Side chains at the interface of a minibinder with nitrogen regulatory protein P-II

A tyrosine on a loop of nitrogen regulatory protein P-II is the landmark of this binding site. It shares the loop with lysines and a tryptophan, beside a sheet of strands bearing largely hydrophobic side chains.

The target sequence is: MKLLVVLSIKEYQERVASLLHDAGIKRFSVTDITGYKKKEENLGWFAANASNAKTNSIMLFSFVSKEIADKAITEIDSCNIETNNPFPVHAFVLDVENFSKLI

The starting design is a helical minibinder of 90 residues: HNEAERRRLAKELAGVLQEVFNAAEEDKGMSEEIKMLKMAGIMLMGNIAKTASPRDLRALIRLSRKLKKAKTEKQSSKIFYKVLAIHMAQ

Predicted complex (target, then binder):
Amino acid sequence: MKLLVVLSIKEYQERVASLLHDAGIKRFSVTDITGYKKKEENLGWFAANASNAKTNSIMLFSFVSKEIADKAITEIDSCNIETNNPFPVHAFVLDVENFSKLI
Amino acid sequence: HNEAERRRLAKELAGVLQEVFNAAEEDKGMSEEIKMLKMAGIMLMGNIAKTASPRDLRALIRLSRKLKKAKTEKQSSKIFYKVLAIHMAQ
């Protein structure tokens, strides 16, 4: 089991939700996040540079299989390239450790 | 009145989060995976800070300092999960 984390500007929320749904992700959590402005526009986190110092950004979380996580990453990468997106959607995948205390 | 303490701690946290961002941007040797984990972590901490108690703000300040120093994906993801746990407890 993996945790998929997706970062986007808020304006893309519906597009991102559609990409995740197409990858087979039916349920995910969304939260607003505080964006951070970088000092140079051509470096670093582009979503944080969107329009002002308090960039309207979102973070989406979903617990998914490795196969679904890999498909979601591929769909996000393809979307960023195909749309020549000035505010790329970013995603990463973490391993989920077991929290069971059976012993 | 704890609101003044909360505001002071939130400002301290925001300062450390900015340091984490700047350090990650300046480190050309940092992998994209680690940078992304750090960015996600500070963005989530910034959102929690809007309503967090002084106790949680102190925990976030400690976690943000650890995140600034983190050098591996494992270190960074462990810190991210601790931040996420605080978020889910809200």

The binder's first helix meets the loop around target Tyr36, its second spans loop and sheet, and its fourth lies on the sheet near target Leu94. All structures and outcomes here are computed predictions about the interface, not measurements. Each candidate is made from the best design so far, the incumbent, and compared with it.

The first candidate changes binder Leu44 to Gln, where the leucine grazes target Thr31, Ile33 and Met59. Predicted binding is reduced. The complex cannot be modelled reliably, so any reason is tentative, but a polar amide may be a poor match for this mostly nonpolar patch.

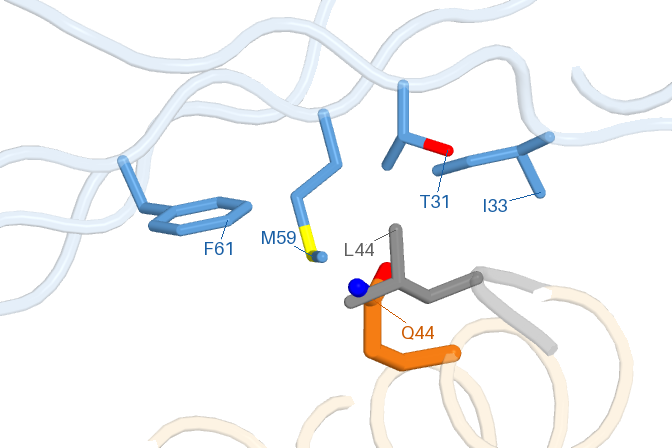
Binder Leu44 to Gln, with the old side chain in gray, the new one in orange, and target Thr31, Ile33, Met59 and Phe61 in blue. Only one of the repeated predictions is pictured each time, with dashes for its possible hydrogen bonds; the discussion ignores those that don't recur across predictions.

The next pairs Asn47 to Thr with Ala85 to Met. Binder Asn47 rests on target Asp32 and hydrogen-bonds to its backbone, while Ala85 has no consistent partner. Predicted binding is essentially unchanged, and neither replacement is kept. Thr47 preserves the hydrogen bond and Met85 reaches target Leu102, which suggests that another small polar residue can serve at position 47.

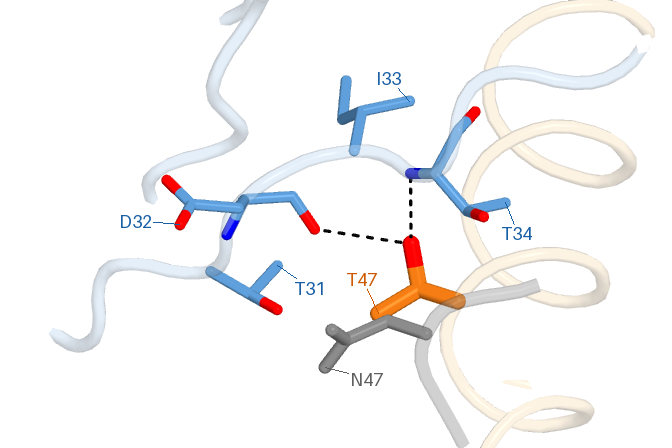
Binder Asn47 to Thr beside target Thr31, Asp32, Ile33 and Thr34.

Asn22 to Lys comes together with Tyr81 to Ser. Binder Asn22 makes no lasting contact, whereas Tyr81 lies against target Leu3 and Leu94 and hydrogen-bonds to the backbone of Asp95. The candidate ranks worse, and its placement on the target is uncertain. Removing the aromatic ring is a plausible cause, though the lysine may contribute.

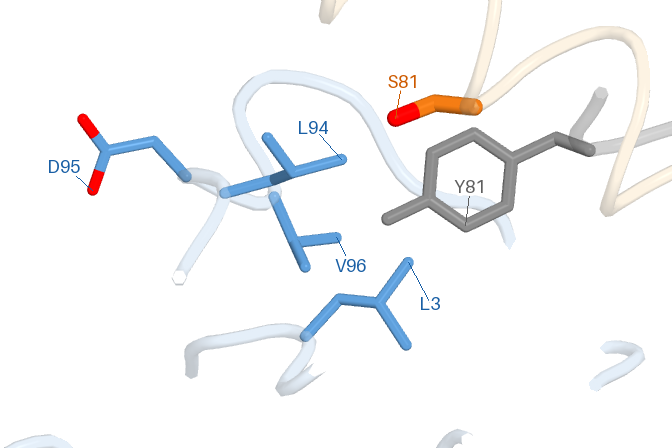
Binder Tyr81 to Ser near target Leu3, Leu94 and Asp95.

Another candidate combines Met43 to Asn with Asn47 to Thr, at binder positions that touch target Ile33 and Asp32 respectively. It is predicted to bind more weakly. No dependable model of the complex emerges. Because Thr47 is tolerated in the earlier pairing, suspicion falls on exchanging the long, nonpolar methionine for a short amide.

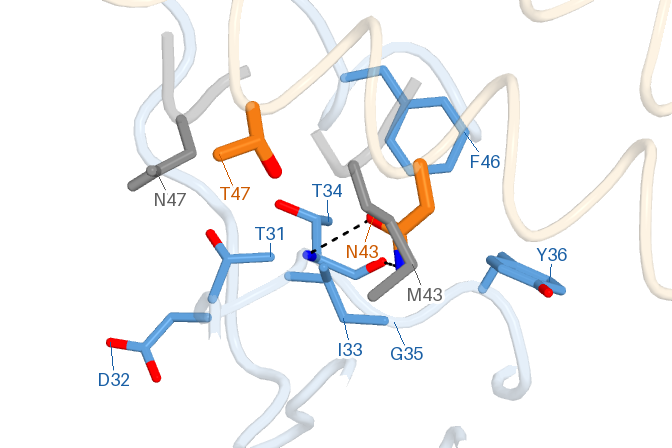
Binder Met43 to Asn and Asn47 to Thr along target Thr31 through Tyr36, with Phe46.

Gln18 to Val alters a first-helix residue that only brushes target Tyr36 and Lys37. The result is a predicted loss. With no trustworthy bound arrangement, the contacts cannot explain it, though valine's branched side chain is generally less comfortable in a helix than glutamine's.

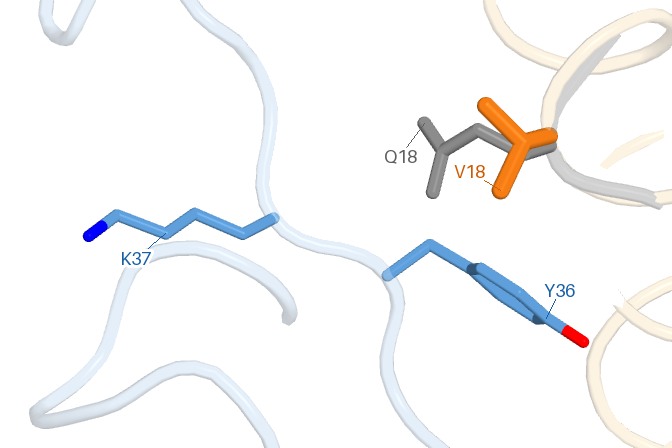
Binder Gln18 to Val near target Tyr36 and Lys37, with the variant superimposed on the earlier design's pose.

Glu33 to Lys reverses a charge on the binder's second helix, where the glutamate has no regular contact with the target. Predicted binding is improved, and this candidate becomes the incumbent. Lys33 hydrogen-bonds to the backbone of target Val93. The likely advantage is that lysine can donate a hydrogen bond to a backbone carbonyl, which a charged glutamate cannot.

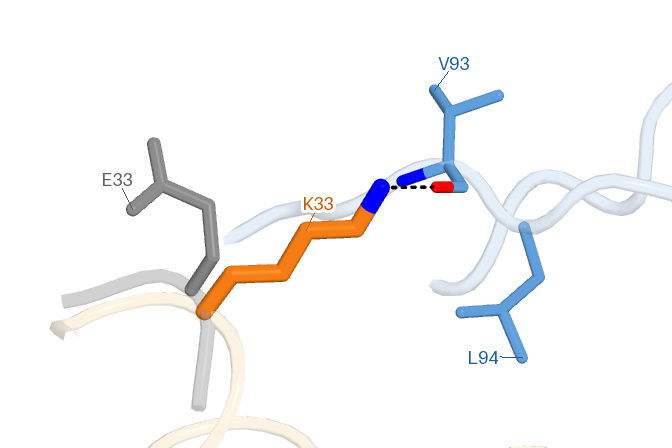
Binder Glu33 to Lys beside target Val93 and Leu94.

Leu17 to Asn is tried with Lys35 to Arg. Binder Leu17 sits against target Tyr36, and Lys35 skims target Trp45. The pair ranks better, and both replacements are carried forward. Asn17 stays against Tyr36 and adds a hydrogen bond to it, the backbone of binder Gly46 gains one to target Thr34, and Arg35 finds no steady partner. The contacts point toward the asparagine, but its effect is not separated from the arginine's here.

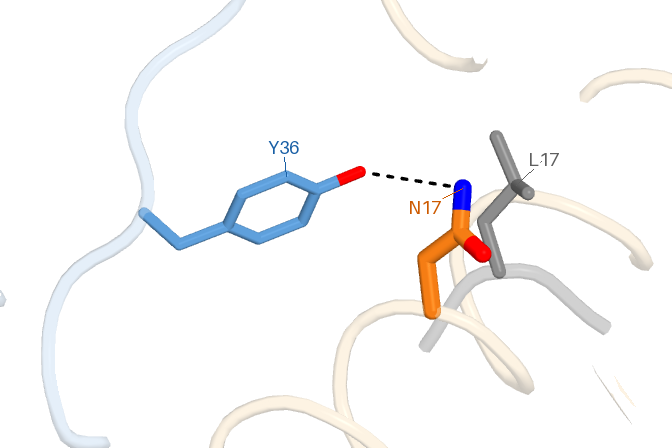
Binder Leu17 to Asn next to target Tyr36.

The next candidate carries Met39 to Glu and Tyr81 to Leu. Binder Met39 leans on target Trp45, while Tyr81 engages target Leu3, Leu94 and Asp95. Together the replacements are expected to reduce affinity. Glu39 still meets Trp45, and Leu81 touches target Leu94 and Leu102 but gives up Leu3 and the bond to Asp95. Backbone hydrogen bonds from binder Gly46 and Asn47 to target Thr34 also disappear. Those losses, or a charge against the tryptophan ring, could be responsible.

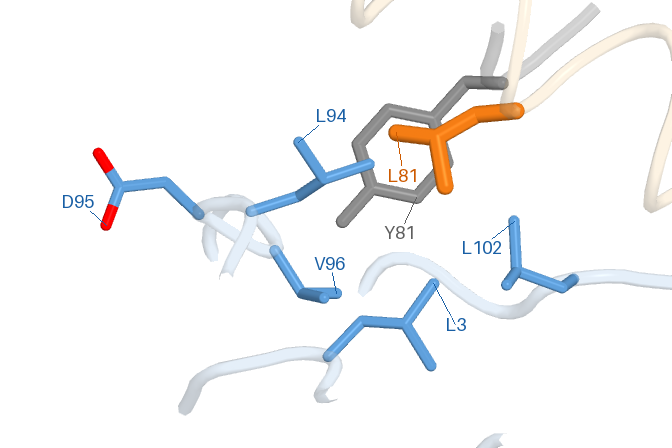
Binder Tyr81 to Leu among target Leu3, Leu94, Asp95 and Leu102.

Phe21 to Gln replaces a binder ring that contacts target Tyr36, Lys37, Lys38 and Trp45. Predicted binding is reduced. Gln21 hydrogen-bonds to the backbone of Lys37, but this apparently does not repay the loss of broad packing across the loop.

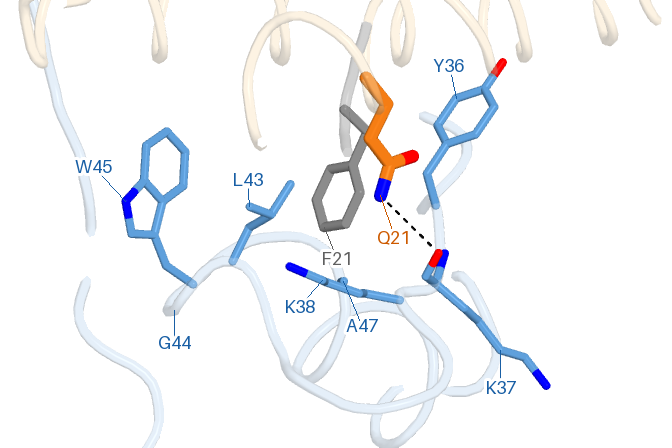
Binder Phe21 to Gln with the target loop, including Tyr36, Lys37, Lys38 and Trp45.

Leu37 to Ile exchanges isomers at a binder position resting on target Phe92 and Leu94. The candidate is predicted to bind more tightly and takes over as incumbent. Ile37 has the same partners, so the contacts alone do not account for the gain. Its different branching may fit this hydrophobic surface more closely.

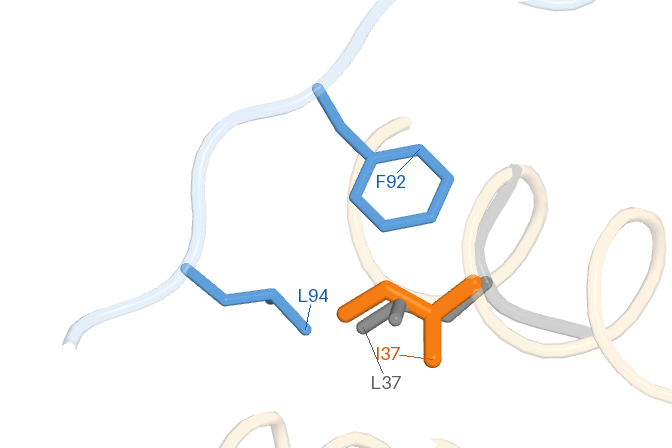
Binder Leu37 to Ile against target Phe92 and Leu94.

Asn17 to Met changes the binder residue that both touches and hydrogen-bonds to target Tyr36. The predicted loss is large. Met17 keeps the packing without the hydrogen bond, and binder Met43 loses contact with Tyr36. Since both leucine and methionine offer only nonpolar contact here, this single replacement supports the idea that the tyrosine is best served by a compact polar partner.

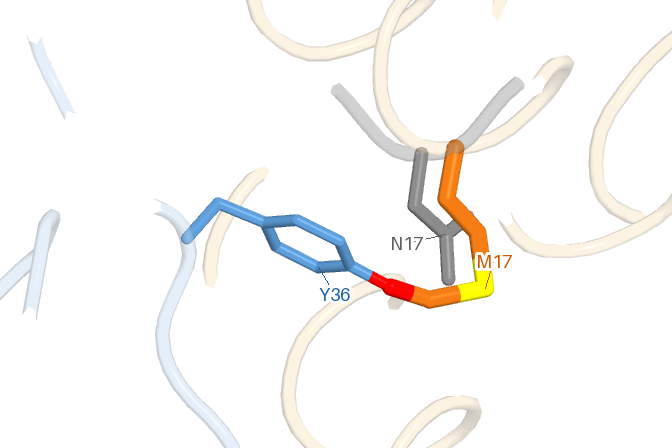
Binder Asn17 to Met next to target Tyr36.

Met39 to Phe and Tyr81 to His revisit the binder residues that face target Trp45 and the patch of Leu3, Leu94 and Asp95, respectively. This candidate ranks worse. Phe39 lies on target Phe46 instead of Trp45. His81 retains Leu3 and the bond to Asp95, but trades Leu94 for target Val96 and Phe99. The new partners may be worth less than the old, though the cost cannot be assigned to either replacement.

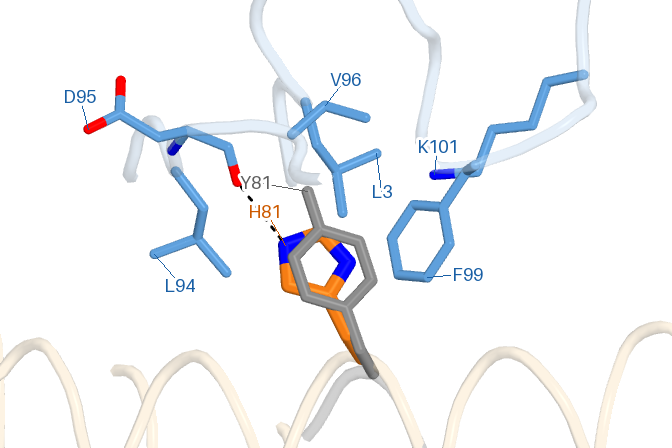
Binder Tyr81 to His among target Leu3, Leu94, Asp95, Val96 and Phe99.

Gly46 to Tyr adds a ring where the binder's second helix passes lightly over target Thr34 and Tyr36. Predicted binding is sharply reduced. Tyr46 settles against Tyr36, while binder Asn17 loses both its hydrogen bond and its packing there. The ring seems to displace the asparagine from its partner, and new hydrogen bonds to target Thr31 and Thr34 do not compensate.

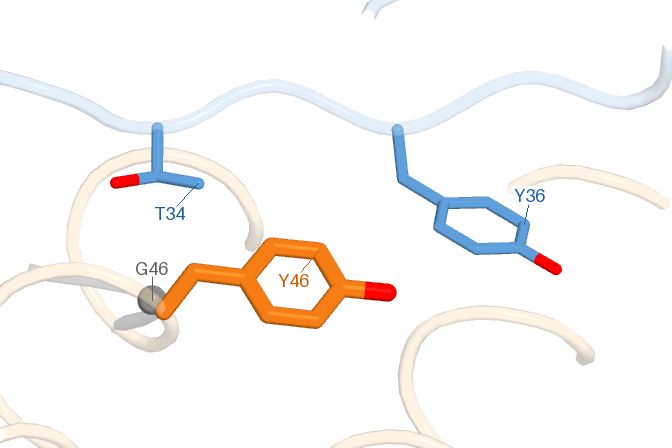
Binder Gly46 to Tyr beside target Thr34 and Tyr36.

Glu25 to Asn is combined with Leu84 to Tyr. In the incumbent, Glu25 lies along target Lys38 and hydrogen-bonds to Trp45, and Leu84 covers target Phe61. Weaker binding is predicted. Asn25 hardly reaches Trp45, while Tyr84 keeps Phe61 and adds target Phe63. Binder Met43 also loses its packing and backbone hydrogen bond with target Thr34. A looser hold on the loop may be the cause, and either replacement could bring it about.

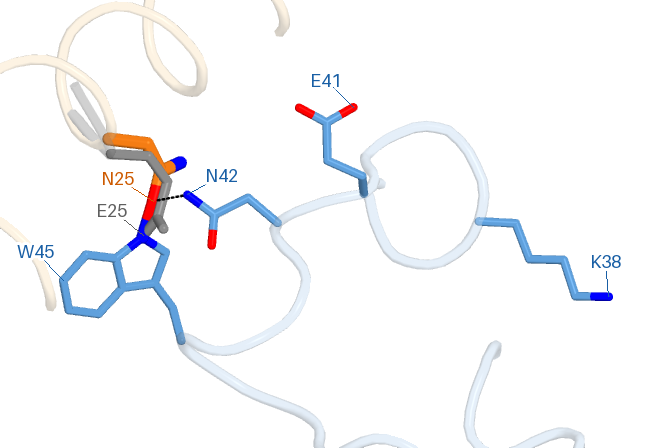
Binder Glu25 to Asn near target Lys38, Glu41, Asn42 and Trp45.

Gln18 to Val returns, alongside Asn22 to Trp. Binder Gln18 now hydrogen-bonds to the backbone of target Lys37, while Asn22 still lacks a regular partner. The combination is expected to reduce affinity. Trp22 reaches target Lys38 and Leu43, but Val18 makes no stable contact, and binder Glu25 and Met39 lose their packing on the loop. Valine also ranks worse alone on the starting design, so it probably bears part of the cost.

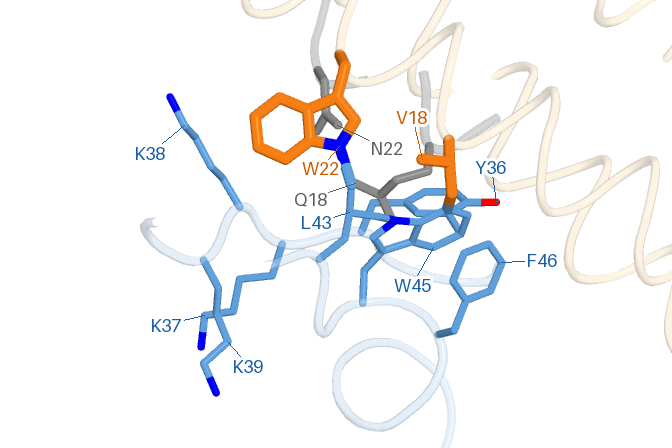
Binder Gln18 to Val and Asn22 to Trp near target Tyr36, Lys37, Lys38, Leu43 and Trp45.

Met43 to Pro alters a binder residue that now contacts target Ile33, Thr34, Tyr36 and Phe46 and shares a backbone-to-backbone hydrogen bond with Thr34. The candidate ranks far worse. Pro43 retains only the packing on Ile33 and Thr34, and binder Asn17 comes away from Tyr36. Proline lacks both methionine's reach and a backbone amide hydrogen, so it probably distorts the helix as well as leaving a gap.

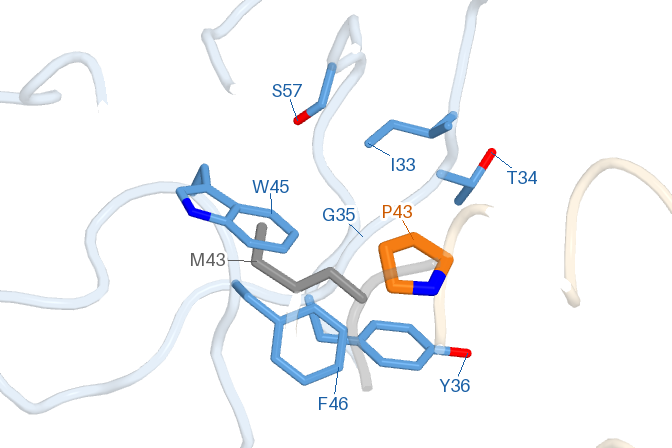
Binder Met43 to Pro among target Ile33, Thr34, Tyr36 and Phe46.

Ile42 to Leu is paired with Lys50 to Met. Binder Ile42 flanks target Tyr36, and Lys50 makes glancing contact with target Thr34 and Thr55. Predicted binding is reduced. Leu42 still meets Tyr36 and Met50 grazes Thr55, but binder Phe21 loses target Lys38 and binder Asn47 loses a hydrogen bond to target Thr31. The local contacts explain little, and a small shift of the binder may be involved.

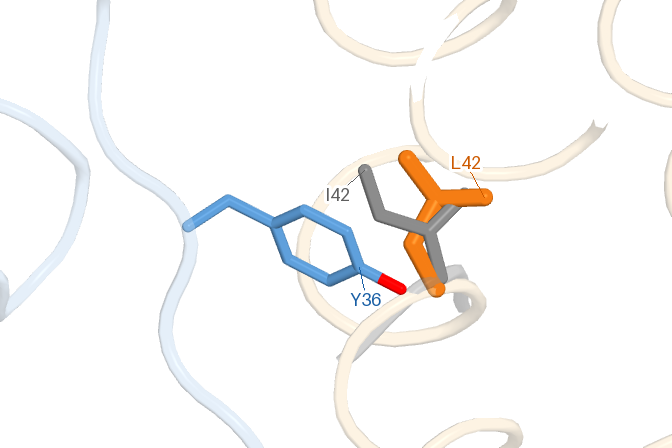
Binder Ile42 to Leu next to target Tyr36.

The best design overall carries Leu17 to Asn, Glu33 to Lys, Lys35 to Arg and Leu37 to Ile. It ranks far better than the start, and its interface is predicted with confidence.

Its sequence is: HNEAERRRLAKELAGVNQEVFNAAEEDKGMSEKIRMIKMAGIMLMGNIAKTASPRDLRALIRLSRKLKKAKTEKQSSKIFYKVLAIHMAQ

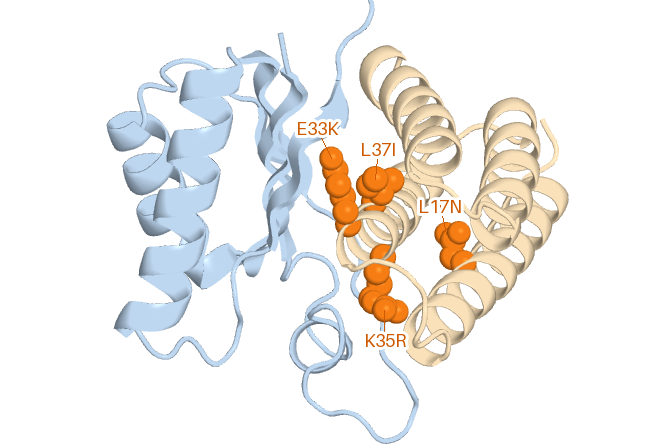
The whole final complex, with the target in pale blue, the binder in pale orange, and side chains that differ from the start as orange spheres.

At the target's loop, the predictions favor a binder that surrounds Tyr36 with a small hydrogen-bonding residue at position 17, nonpolar Ile42 and Met43, and the room left by Gly46. Further along, they favor an aromatic ring at binder position 21 and a long polar side chain at 18. Binder Glu25 and Met39 against target Trp45 also look worth retaining, although the evidence for them, as for Ile42, comes from paired replacements.

On the sheet, the predictions favor hydrophobic cover from binder Ile37, Leu44, Tyr81 and Leu84, with Met36, Ala40 and Phe80 contributing untested contacts. Binder Lys33, Asn47 and Tyr81 add hydrogen bonds to the target's backbone, and threonine appears tolerable at 47. The predictions weigh most heavily against methionine at 17, proline at 43 and a bulky ring at 46. They also discourage glutamine at 21 or 44 and valine at 18, and every candidate that gives up Tyr81 ranks worse. Added contacts are not enough for a predicted gain when the existing hold on the loop is disturbed.